# Mutating a minibinder against a bacterial MOSC domain-containing protein

The target is a bacterial MOSC domain-containing protein.

Target sequence: MMGKIIAIFIRPQVGQPTRALSEVHVVPGRGLEGDHYYLKIGYPERKIDASREVTLVEIESIEAVRRDYKIPLDLGDTRRNLVTQDVPLNHLVGKTFRVGEVTMQGIRLCEPCSHLAELTQQPVLPALVHRGGLRAQVLTEGNLRVGDNIEISEEAQTKSL

Starting binder: SSPEEDAELDQLLDFLDDMTIEKLEAFLANGGRSPNHDFSLISRAEIIEFARAQLEYLLEQQQ

Predicted structure:
């Protein structure tokens, strides 16, 4: 099964909207170049949690929020780094997968929180529960570009049984 | 730790990572509490510890 990157976002400045990129360099232990996590790599408590390197969200979840809750949620409003298409992100917890030439490992779900609801001024908690995306660790260094393929194993596809 | 505790820690760290110095100082002055953000699965001491670490980081970056 093969999906793709629809959009790339970073958040270089506290309290500001995310910034869209057409491409980004990605480094194990640091995440996306220019993102807040990347900029803080030298701070001790940031080194203890690899799950904070990259966040991903399905465009299908964003579209469902718009359709079912009538919330005008833009792609960058989720504040996730990568917006994906055709990727069952919830199935990737504990799995390795490829994003372009970069290998990542899914760590845990990225659930919505009251902070996100405050930032968007929308009731995103009920709309995104259990479909807010995935937190992932970067395993190999490389560049990502909008439109890059995402490759997942057939085992990850069958978790619904 | 449980999946619920892991998720709440993620939420706390995301919340703190997006705060300005002024907001962090106010948060700490309020005992590590905020009206719309409840982190009941994390000890108050840990919340304050993370908030102080983030504040120290931001203050160092001002130099």
């Amino acid at each position: 099964m093969m999906g793709k990157i629809i959009a790339i976002f970073i958040r270089p400045q506290v309290g500001q909207p995310t910034r869209a990129l057409s491409e980004v360099h990605v480094v194990p232990g640091r995440g996306l170049e220019g993102d807040h996590y990347y900029l803080k790599i030298g701070y001790p408590e940031r080194k203890i949690d690899a799950s904070r390197e990259v966040t991903l969200v399905e465009i299908e979840s964003i579209e469902a929020v718009r359709r079912d809750y009538k919330i005008p949620l833009d792609l960058g409003d989720t504040r996730r780094n990568l917006v994906t298409q055709d990727v069952p992100l919830n199935h990737l917890v504990g799995k390795t997968f490829r994003v372009g030439e970069v290998t990542m490992q899914g760590i845990r779900l990225c659930e919505p929180c009251s902070h996100l609801a405050e930032l968007t001024q929308q009731p995103v908690l009920p709309a995104l529960v259990h479909r807010g995306g995935l937190r992932a660790q970067v395993l190999t260094e490389g560049n990502l570009r909008v439109g890059d393929n995402i490759e997942i194993s057939e085992e990850a596809q069958t978790k619904s049984l | 730790s449980s999946p619920e505790e892991d998720a709440e820690l993620d939420q706390l760290l995301d919340f703190l990572d997006d705060m300005t110095i002024e907001k962090l100082e106010a948060f700490l002055a309020n005992g590590g509490r905020s009206p719309n953000h409840d982190f009941s699965l994390i000890s108050r001491a840990e919340i304050i510890e993370f908030a102080r670490a983030q504040l120290e980081y931001l203050l160092e970056q001002q130099q």

All structures and binding effects here are computed rather than measured, and may be mistaken.

## Candidate 1

Alanine in place of binder Glu56 and phenylalanine in place of Tyr57 leave predicted affinity about unchanged. Position 56 has no steady target contact with either residue. Without its hydroxyl, the ring at 57 still rests against target Lys40 but loses Tyr43, apparently at little cost. The starting design remains the parent, the best so far and the basis for the next candidate.

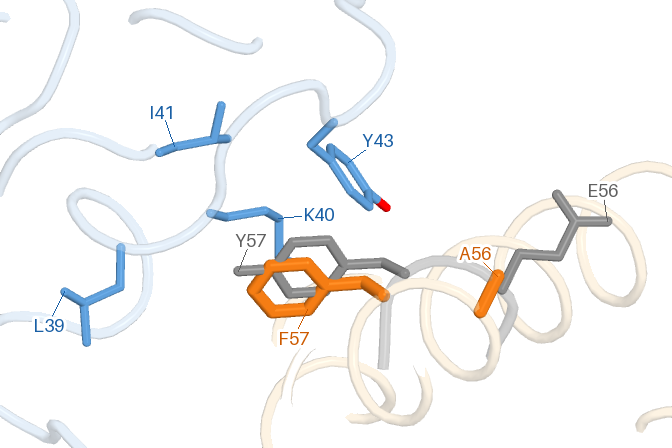
Binder Ala56 and Phe57 near target Lys40 and Tyr43, with old side chains gray, new ones orange and target residues blue. Only one of the repeated predictions is pictured each time, with dashes for its possible hydrogen bonds; some don't hold up in repeat predictions, and the text doesn't count them.

## Candidate 2

Tryptophan in place of Gln11, with serine in place of Asn36, is predicted to impair binding. In the parent, Gln11 lies against target Cys113, and Asn36 has a backbone hydrogen bond with target Ser114. The candidate cannot be placed reliably on the target, and neither mutation can be singled out.

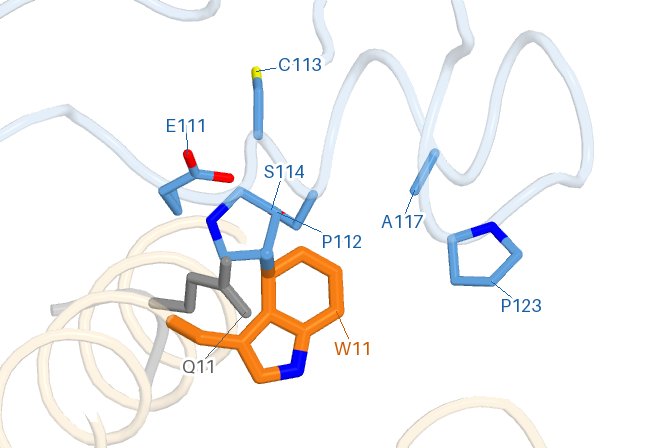
Tryptophan in place of Gln11, near target Pro112, Cys113 and Ser114.

## Candidate 3

With threonine in place of Phe15, leucine in place of Asp17 and serine in place of Asn36, predicted affinity decreases sharply. Phe15 had contacted target His115, while Asp17 formed salt bridges with target Lys40 and Arg52. Leucine cannot pair with these charges, a plausible cost, though the mutations are not separated and no dependable complex emerges.

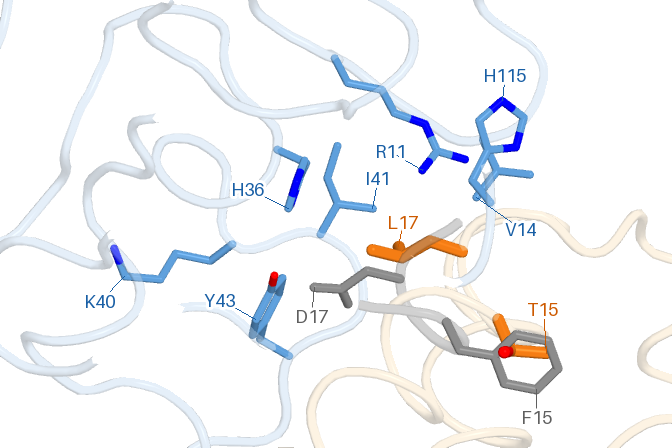
Binder Leu17 and Thr15 near target His36, Lys40 and His115.

## Candidate 4

Glutamine in place of Asp10 is computed to be strongly unfavorable. This aspartate, on the binder's first helix, forms salt bridges with target Arg108 and Arg135. The new binding geometry is uncertain, but this lone mutation suggests that the negative charge matters, even with the like-charged target Asp49 nearby.

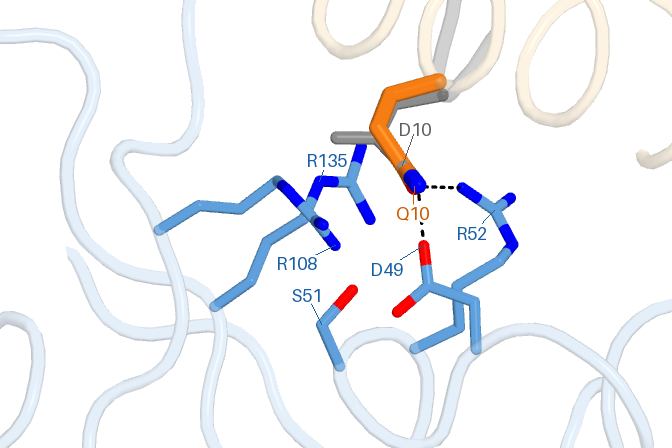
Glutamine in place of Asp10, among target Asp49, Arg52, Arg108 and Arg135.

## Candidate 5

Asparagine in place of Asp10 is also disfavored, though less severely, and again the binder's placement is unresolved. Asparagine nearly preserves aspartate's shape while removing its charge, making this the cleaner comparison. A neutral amide appears to be a poor substitute for a carboxylate beside the target's arginines.

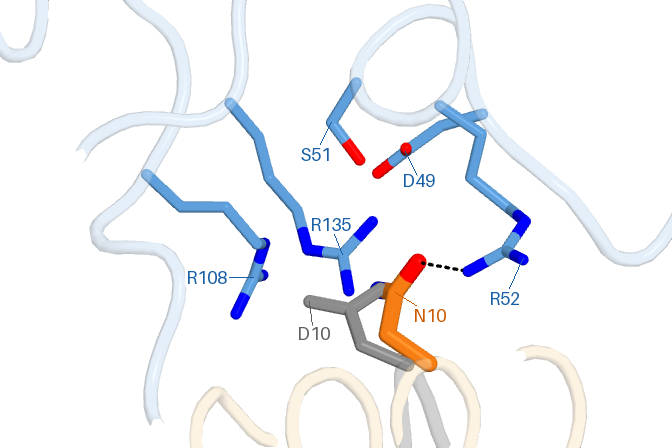
Asparagine in place of Asp10, beside target Arg108 and Arg135.

## Candidate 6

Alanine in place of Asp6, with valine in place of Ile42, is predicted to improve binding. Position 6, in the first helix, touches target Arg108 before and after, while loop position 42 has no steady contact in either design. Binder Asn36 also loses its hydrogen bond to target Ser114, so the contacts do not explain the gain. Both mutations pass into the new parent.

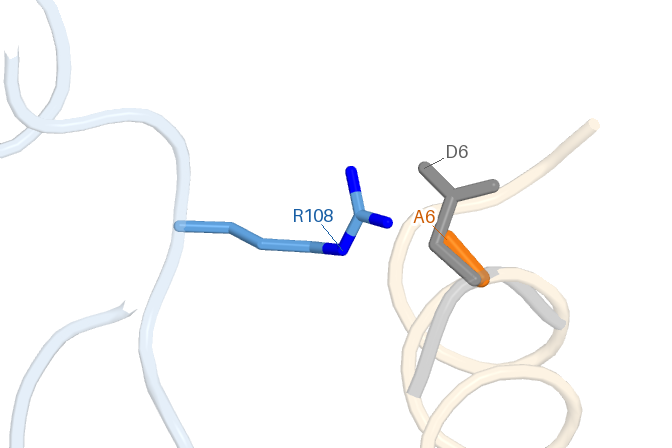
Alanine in place of Asp6, next to target Arg108.

## Candidate 7

Aspartate in place of Leu13 and glycine in place of Gln54 decrease predicted affinity. Leu13 lay against target Glu45 and Arg52; the aspartate forms salt bridges with Arg46 and Arg52. However, neighboring binder Asp14 loses its own bridge to Arg52, and position 54 loses its hydrogen bond to target Lys40. The acids may compete for the arginine, and glycine may loosen the binder's third helix.

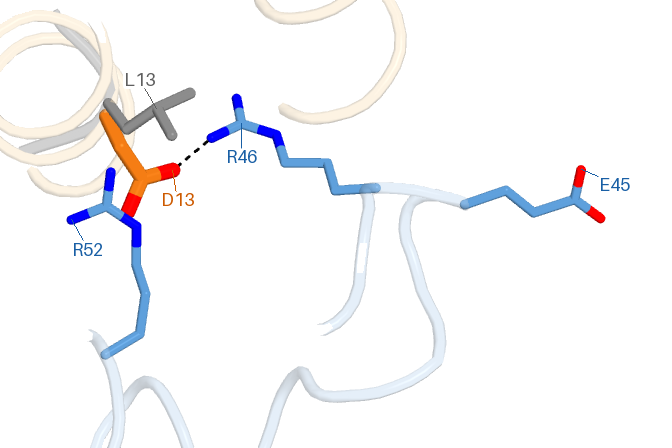
Aspartate in place of Leu13, with target Glu45, Arg46 and Arg52.

## Candidate 8

Together, tyrosine in place of Phe27, valine in place of His37 and threonine in place of Gln54 are strongly disfavored by the calculation. The loop residue His37 had nestled against target Ser114, His115 and Glu118, hydrogen bonding to the serine and glutamate. Valine, with no polar side-chain atoms, only grazes that patch. Thr54 gives up the bond to target Lys40, and position 27 has no steady contact either way. The losses at 37 and 54 could both contribute.

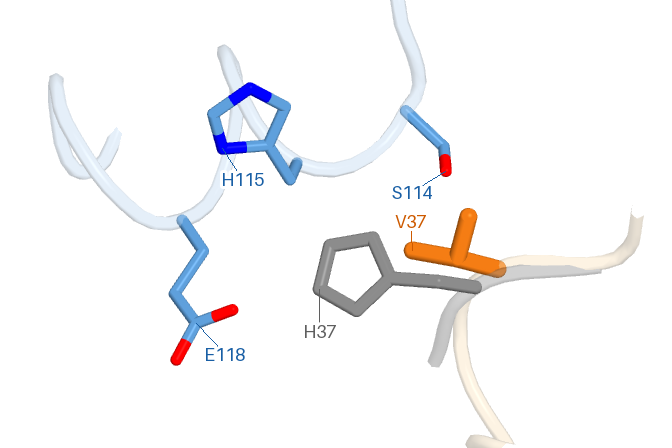
Valine in place of His37, facing target Ser114, His115 and Glu118.

## Candidate 9

With aspartate in place of Ala53, predicted affinity increases. In the parent, this third-helix alanine merely brushes target Pro44. Aspartate forms salt bridges with target Lys40 and Arg46, and no contact is lost elsewhere. The gain probably comes from pairing with these positive charges without displacing another partner. This candidate becomes the parent.

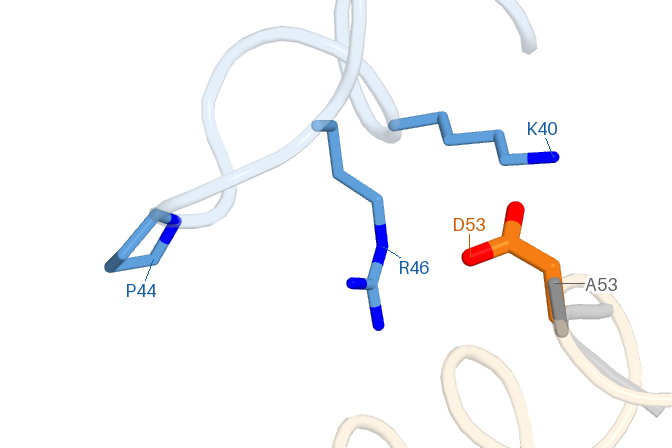
Aspartate in place of Ala53, near target Lys40, Pro44 and Arg46.

## Candidate 10

Leucine in place of Phe50 is computed to be unfavorable. Neither side chain steadily contacts the target, yet binder Asp53 loses its salt bridges, and the hydrogen bond from binder Tyr57 shifts from the backbone of target Lys40 to that of Leu39. Phe50 may help position the third helix, and it is retained.

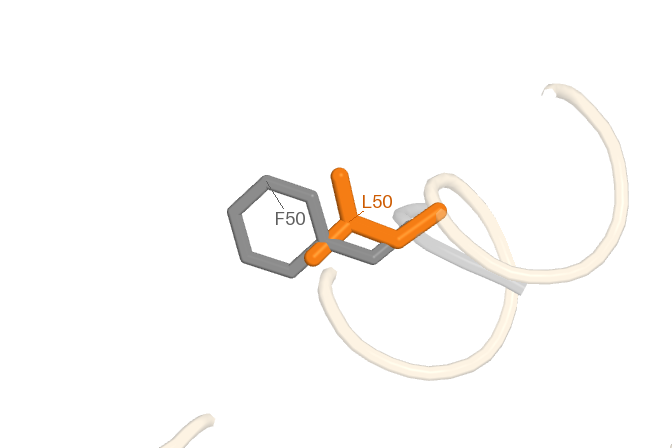
Leucine in place of Phe50, with no target residue close enough to draw.

## Candidate 11

Glutamine in place of Ala7, asparagine in place of Gln11 and tyrosine in place of Phe15 are computed to be roughly neutral together. Gln7 gains a contact with target Glu111. Asn11 stays against target Cys113 but lacks glutamine's hydrogen bond to the Pro112 backbone, and Tyr15 preserves the ring contact with target His115. Small gains and losses may cancel; the parent stands.

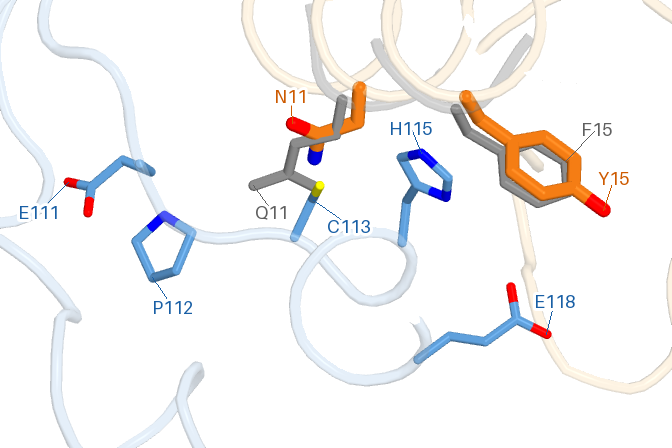
Binder Asn11 and Tyr15 alongside target Pro112, Cys113 and His115.

## Candidate 12

Tryptophan in place of Gln11, now on its own, is predicted to impair binding. The large ring covers target Pro112 and Cys113 and hydrogen bonds to the backbone of Glu111 instead of Pro112. Farther away, binder Tyr57 loses its bond to the backbone of target Lys40. The added bulk may shift how the binder sits, so Gln11 stays.

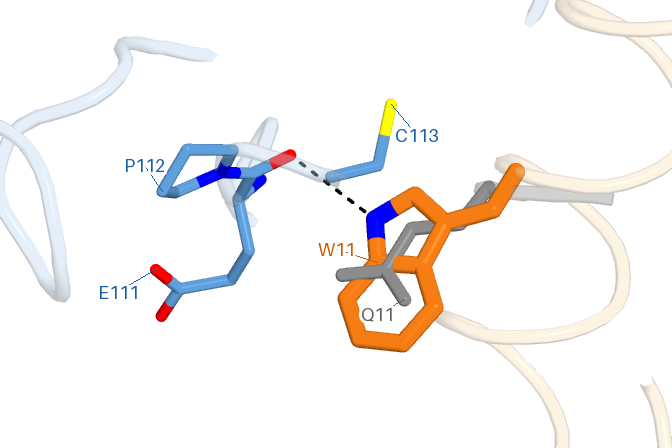
Tryptophan in place of Gln11, by target Glu111, Pro112 and Cys113.

## Candidate 13

The combination of glutamate in place of Pro3, glutamine in place of Ala7 and tyrosine in place of Phe27 is favored by the calculation. None of the old residues had a steady target contact. Gln7 now lies against target Arg108 and Glu111 and hydrogen bonds to the backbone of Leu109, on a target strand. Glu3 just reaches Arg108, while Tyr27, in the second helix, gains no contact.

Gln7 offers the most visible explanation, but it is never tested alone, and it also appeared in the neutral candidate 11, without that hydrogen bond. All three mutations are carried forward.

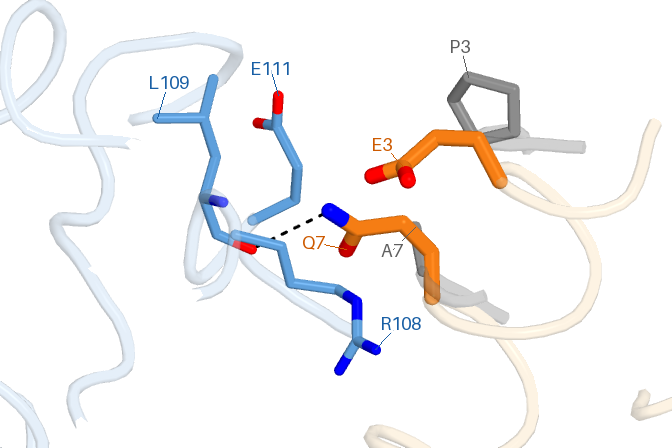
Binder Gln7 and Glu3 near target Arg108, Leu109 and Glu111.

## Candidate 14

With aspartate in place of Glu3, glycine in place of Asp14 and aspartate in place of Tyr57, predicted affinity decreases greatly. No trustworthy bound arrangement is found. The mutations remove the carboxylate that bridged target Arg52 and Arg135, and the ring that rested on target Lys40 and Tyr43. Either loss could matter, as could glycine's tendency to weaken a helix.

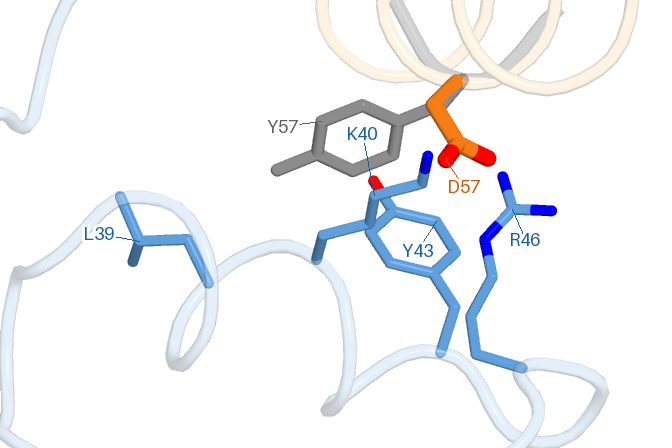
Aspartate in place of Tyr57, overlaid on the parent's pose near target Lys40 and Tyr43.

## Candidate 15

Phenylalanine in place of Asp10, serine in place of Met19 and isoleucine in place of Gln54 are predicted to impair binding severely. The resulting complex is too uncertain to interpret. Met19 had only skimmed target Val14, whereas Gln54 hydrogen bonded to target Lys40. Given candidates 4 and 5, losing the charge at position 10 is a likely contributor.

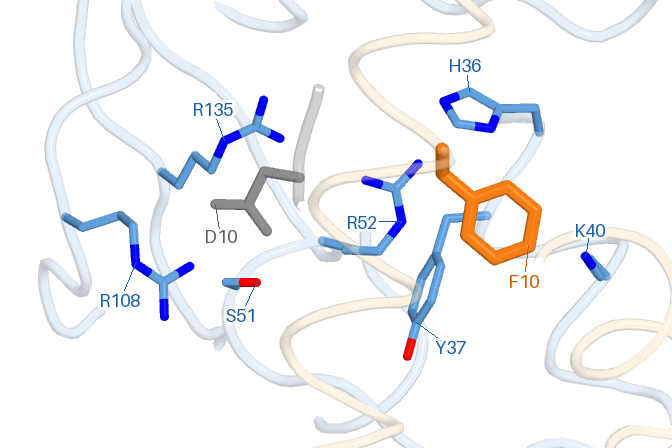
Phenylalanine in place of Asp10, laid onto the parent's pose among target Arg52, Arg108 and Arg135.

## Candidate 16

Tryptophan in place of both Gln7 and Asp14 is computed to be highly unfavorable. Bulky rings replace the amide bonded to target Leu109 and the acid paired with target Arg52 and Arg135. Crowding and lost charge pairing are reasonable suspects, but there is no reliable pose in which to check them.

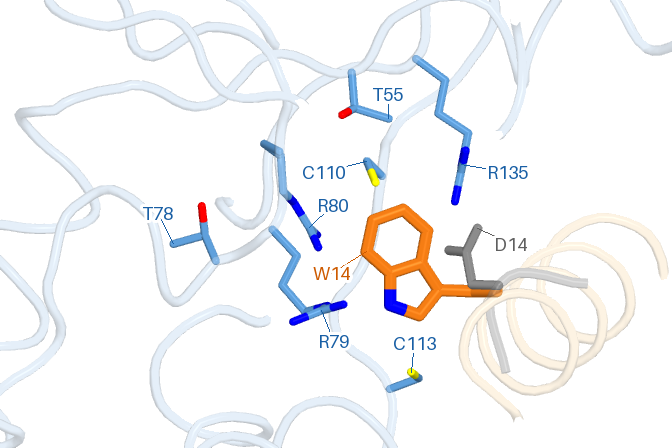
Tryptophan in place of Asp14, near target Arg79, Arg80 and Arg135.

## Candidate 17

Methionine in place of Leu13, with arginine in place of Asp14, is heavily disfavored. Leu13 had leaned on target Arg52, and the candidate's own contacts cannot be assigned with confidence. Methionine keeps a hydrophobic character, whereas arginine reverses the charge facing target Arg52 and Arg135, so repulsion seems the likelier cause.

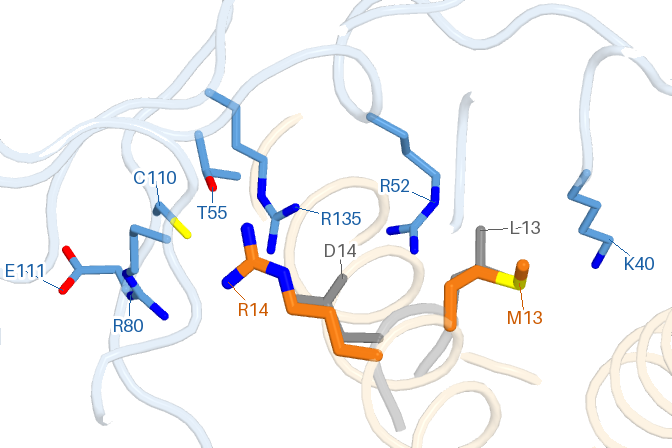
Binder Met13 and Arg14, superimposed on the parent's pose near target Arg52, Arg80 and Arg135.

## Candidate 18

Isoleucine in place of Gln11, glutamate in place of Asp14 and threonine in place of Phe15 greatly decrease predicted affinity. Positions 11 and 15 still touch target Cys113 and His115, respectively. The longer acid at 14 keeps its bridge to target Arg135 but loses Arg52, and binder His37 loses its hold on target Glu118. Side-chain shape may therefore matter alongside charge, although no single mutation can be blamed.

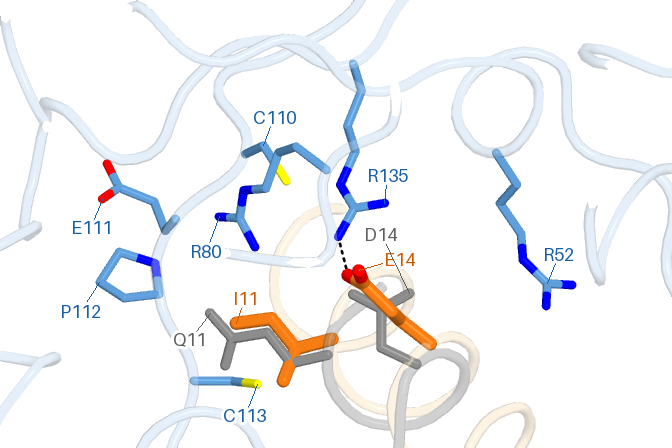
Binder Glu14 and Ile11 with target Arg52, Cys113 and Arg135.

## The resulting design

Candidate 13 is the best overall, with a confidently modelled interface and far better predicted binding than the start. It carries Glu3, Ala6, Gln7, Tyr27, Val42 and Asp53.

Final sequence: SSEEEAQELDQLLDFLDDMTIEKLEAYLANGGRSPNHDFSLVSRAEIIEFARDQLEYLLEQQQ

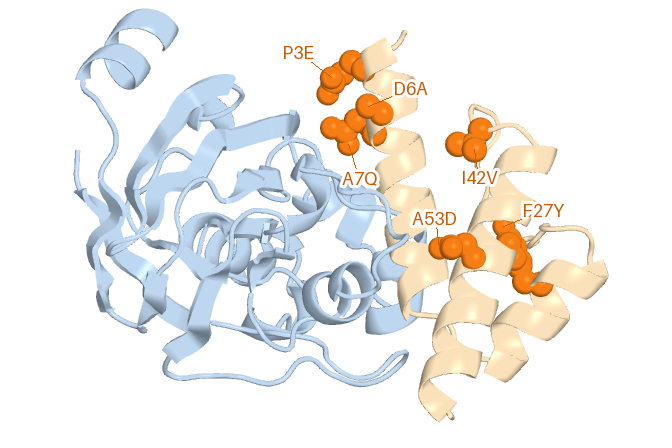
The final complex, with the target pale blue, the binder pale orange and side chains that differ from the start as orange spheres.

## What this target wants from a binder

The predictions favor an acidic first helix facing the target's positive residues. Binder Asp10 pairs with target Arg108 and Arg135, Asp14 with Arg52 and Arg135, Asp17 with Lys40 and Arg52, and Asp18 with Arg11 and Arg79. The evidence is most direct for Asp10. Every candidate altering Asp14 or Asp17 is strongly disfavored, but each carries other mutations, and Asp18 is untested.

On the binder's third helix, the calculation favors aspartate at 53, reaching target Lys40 and Arg46, and phenylalanine at 50, apparently as support. More tentatively, it favors hydrogen-bonding side chains at Gln7, His37 and Gln54, and aromatic rings at 15 and 57, where either phenylalanine or tyrosine seems acceptable.

The predictions argue against neutralizing or reversing the first helix's salt-bridging aspartates and against putting tryptophan at 11. They also suggest caution in lengthening Asp14 or adding an acid that competes for its partner.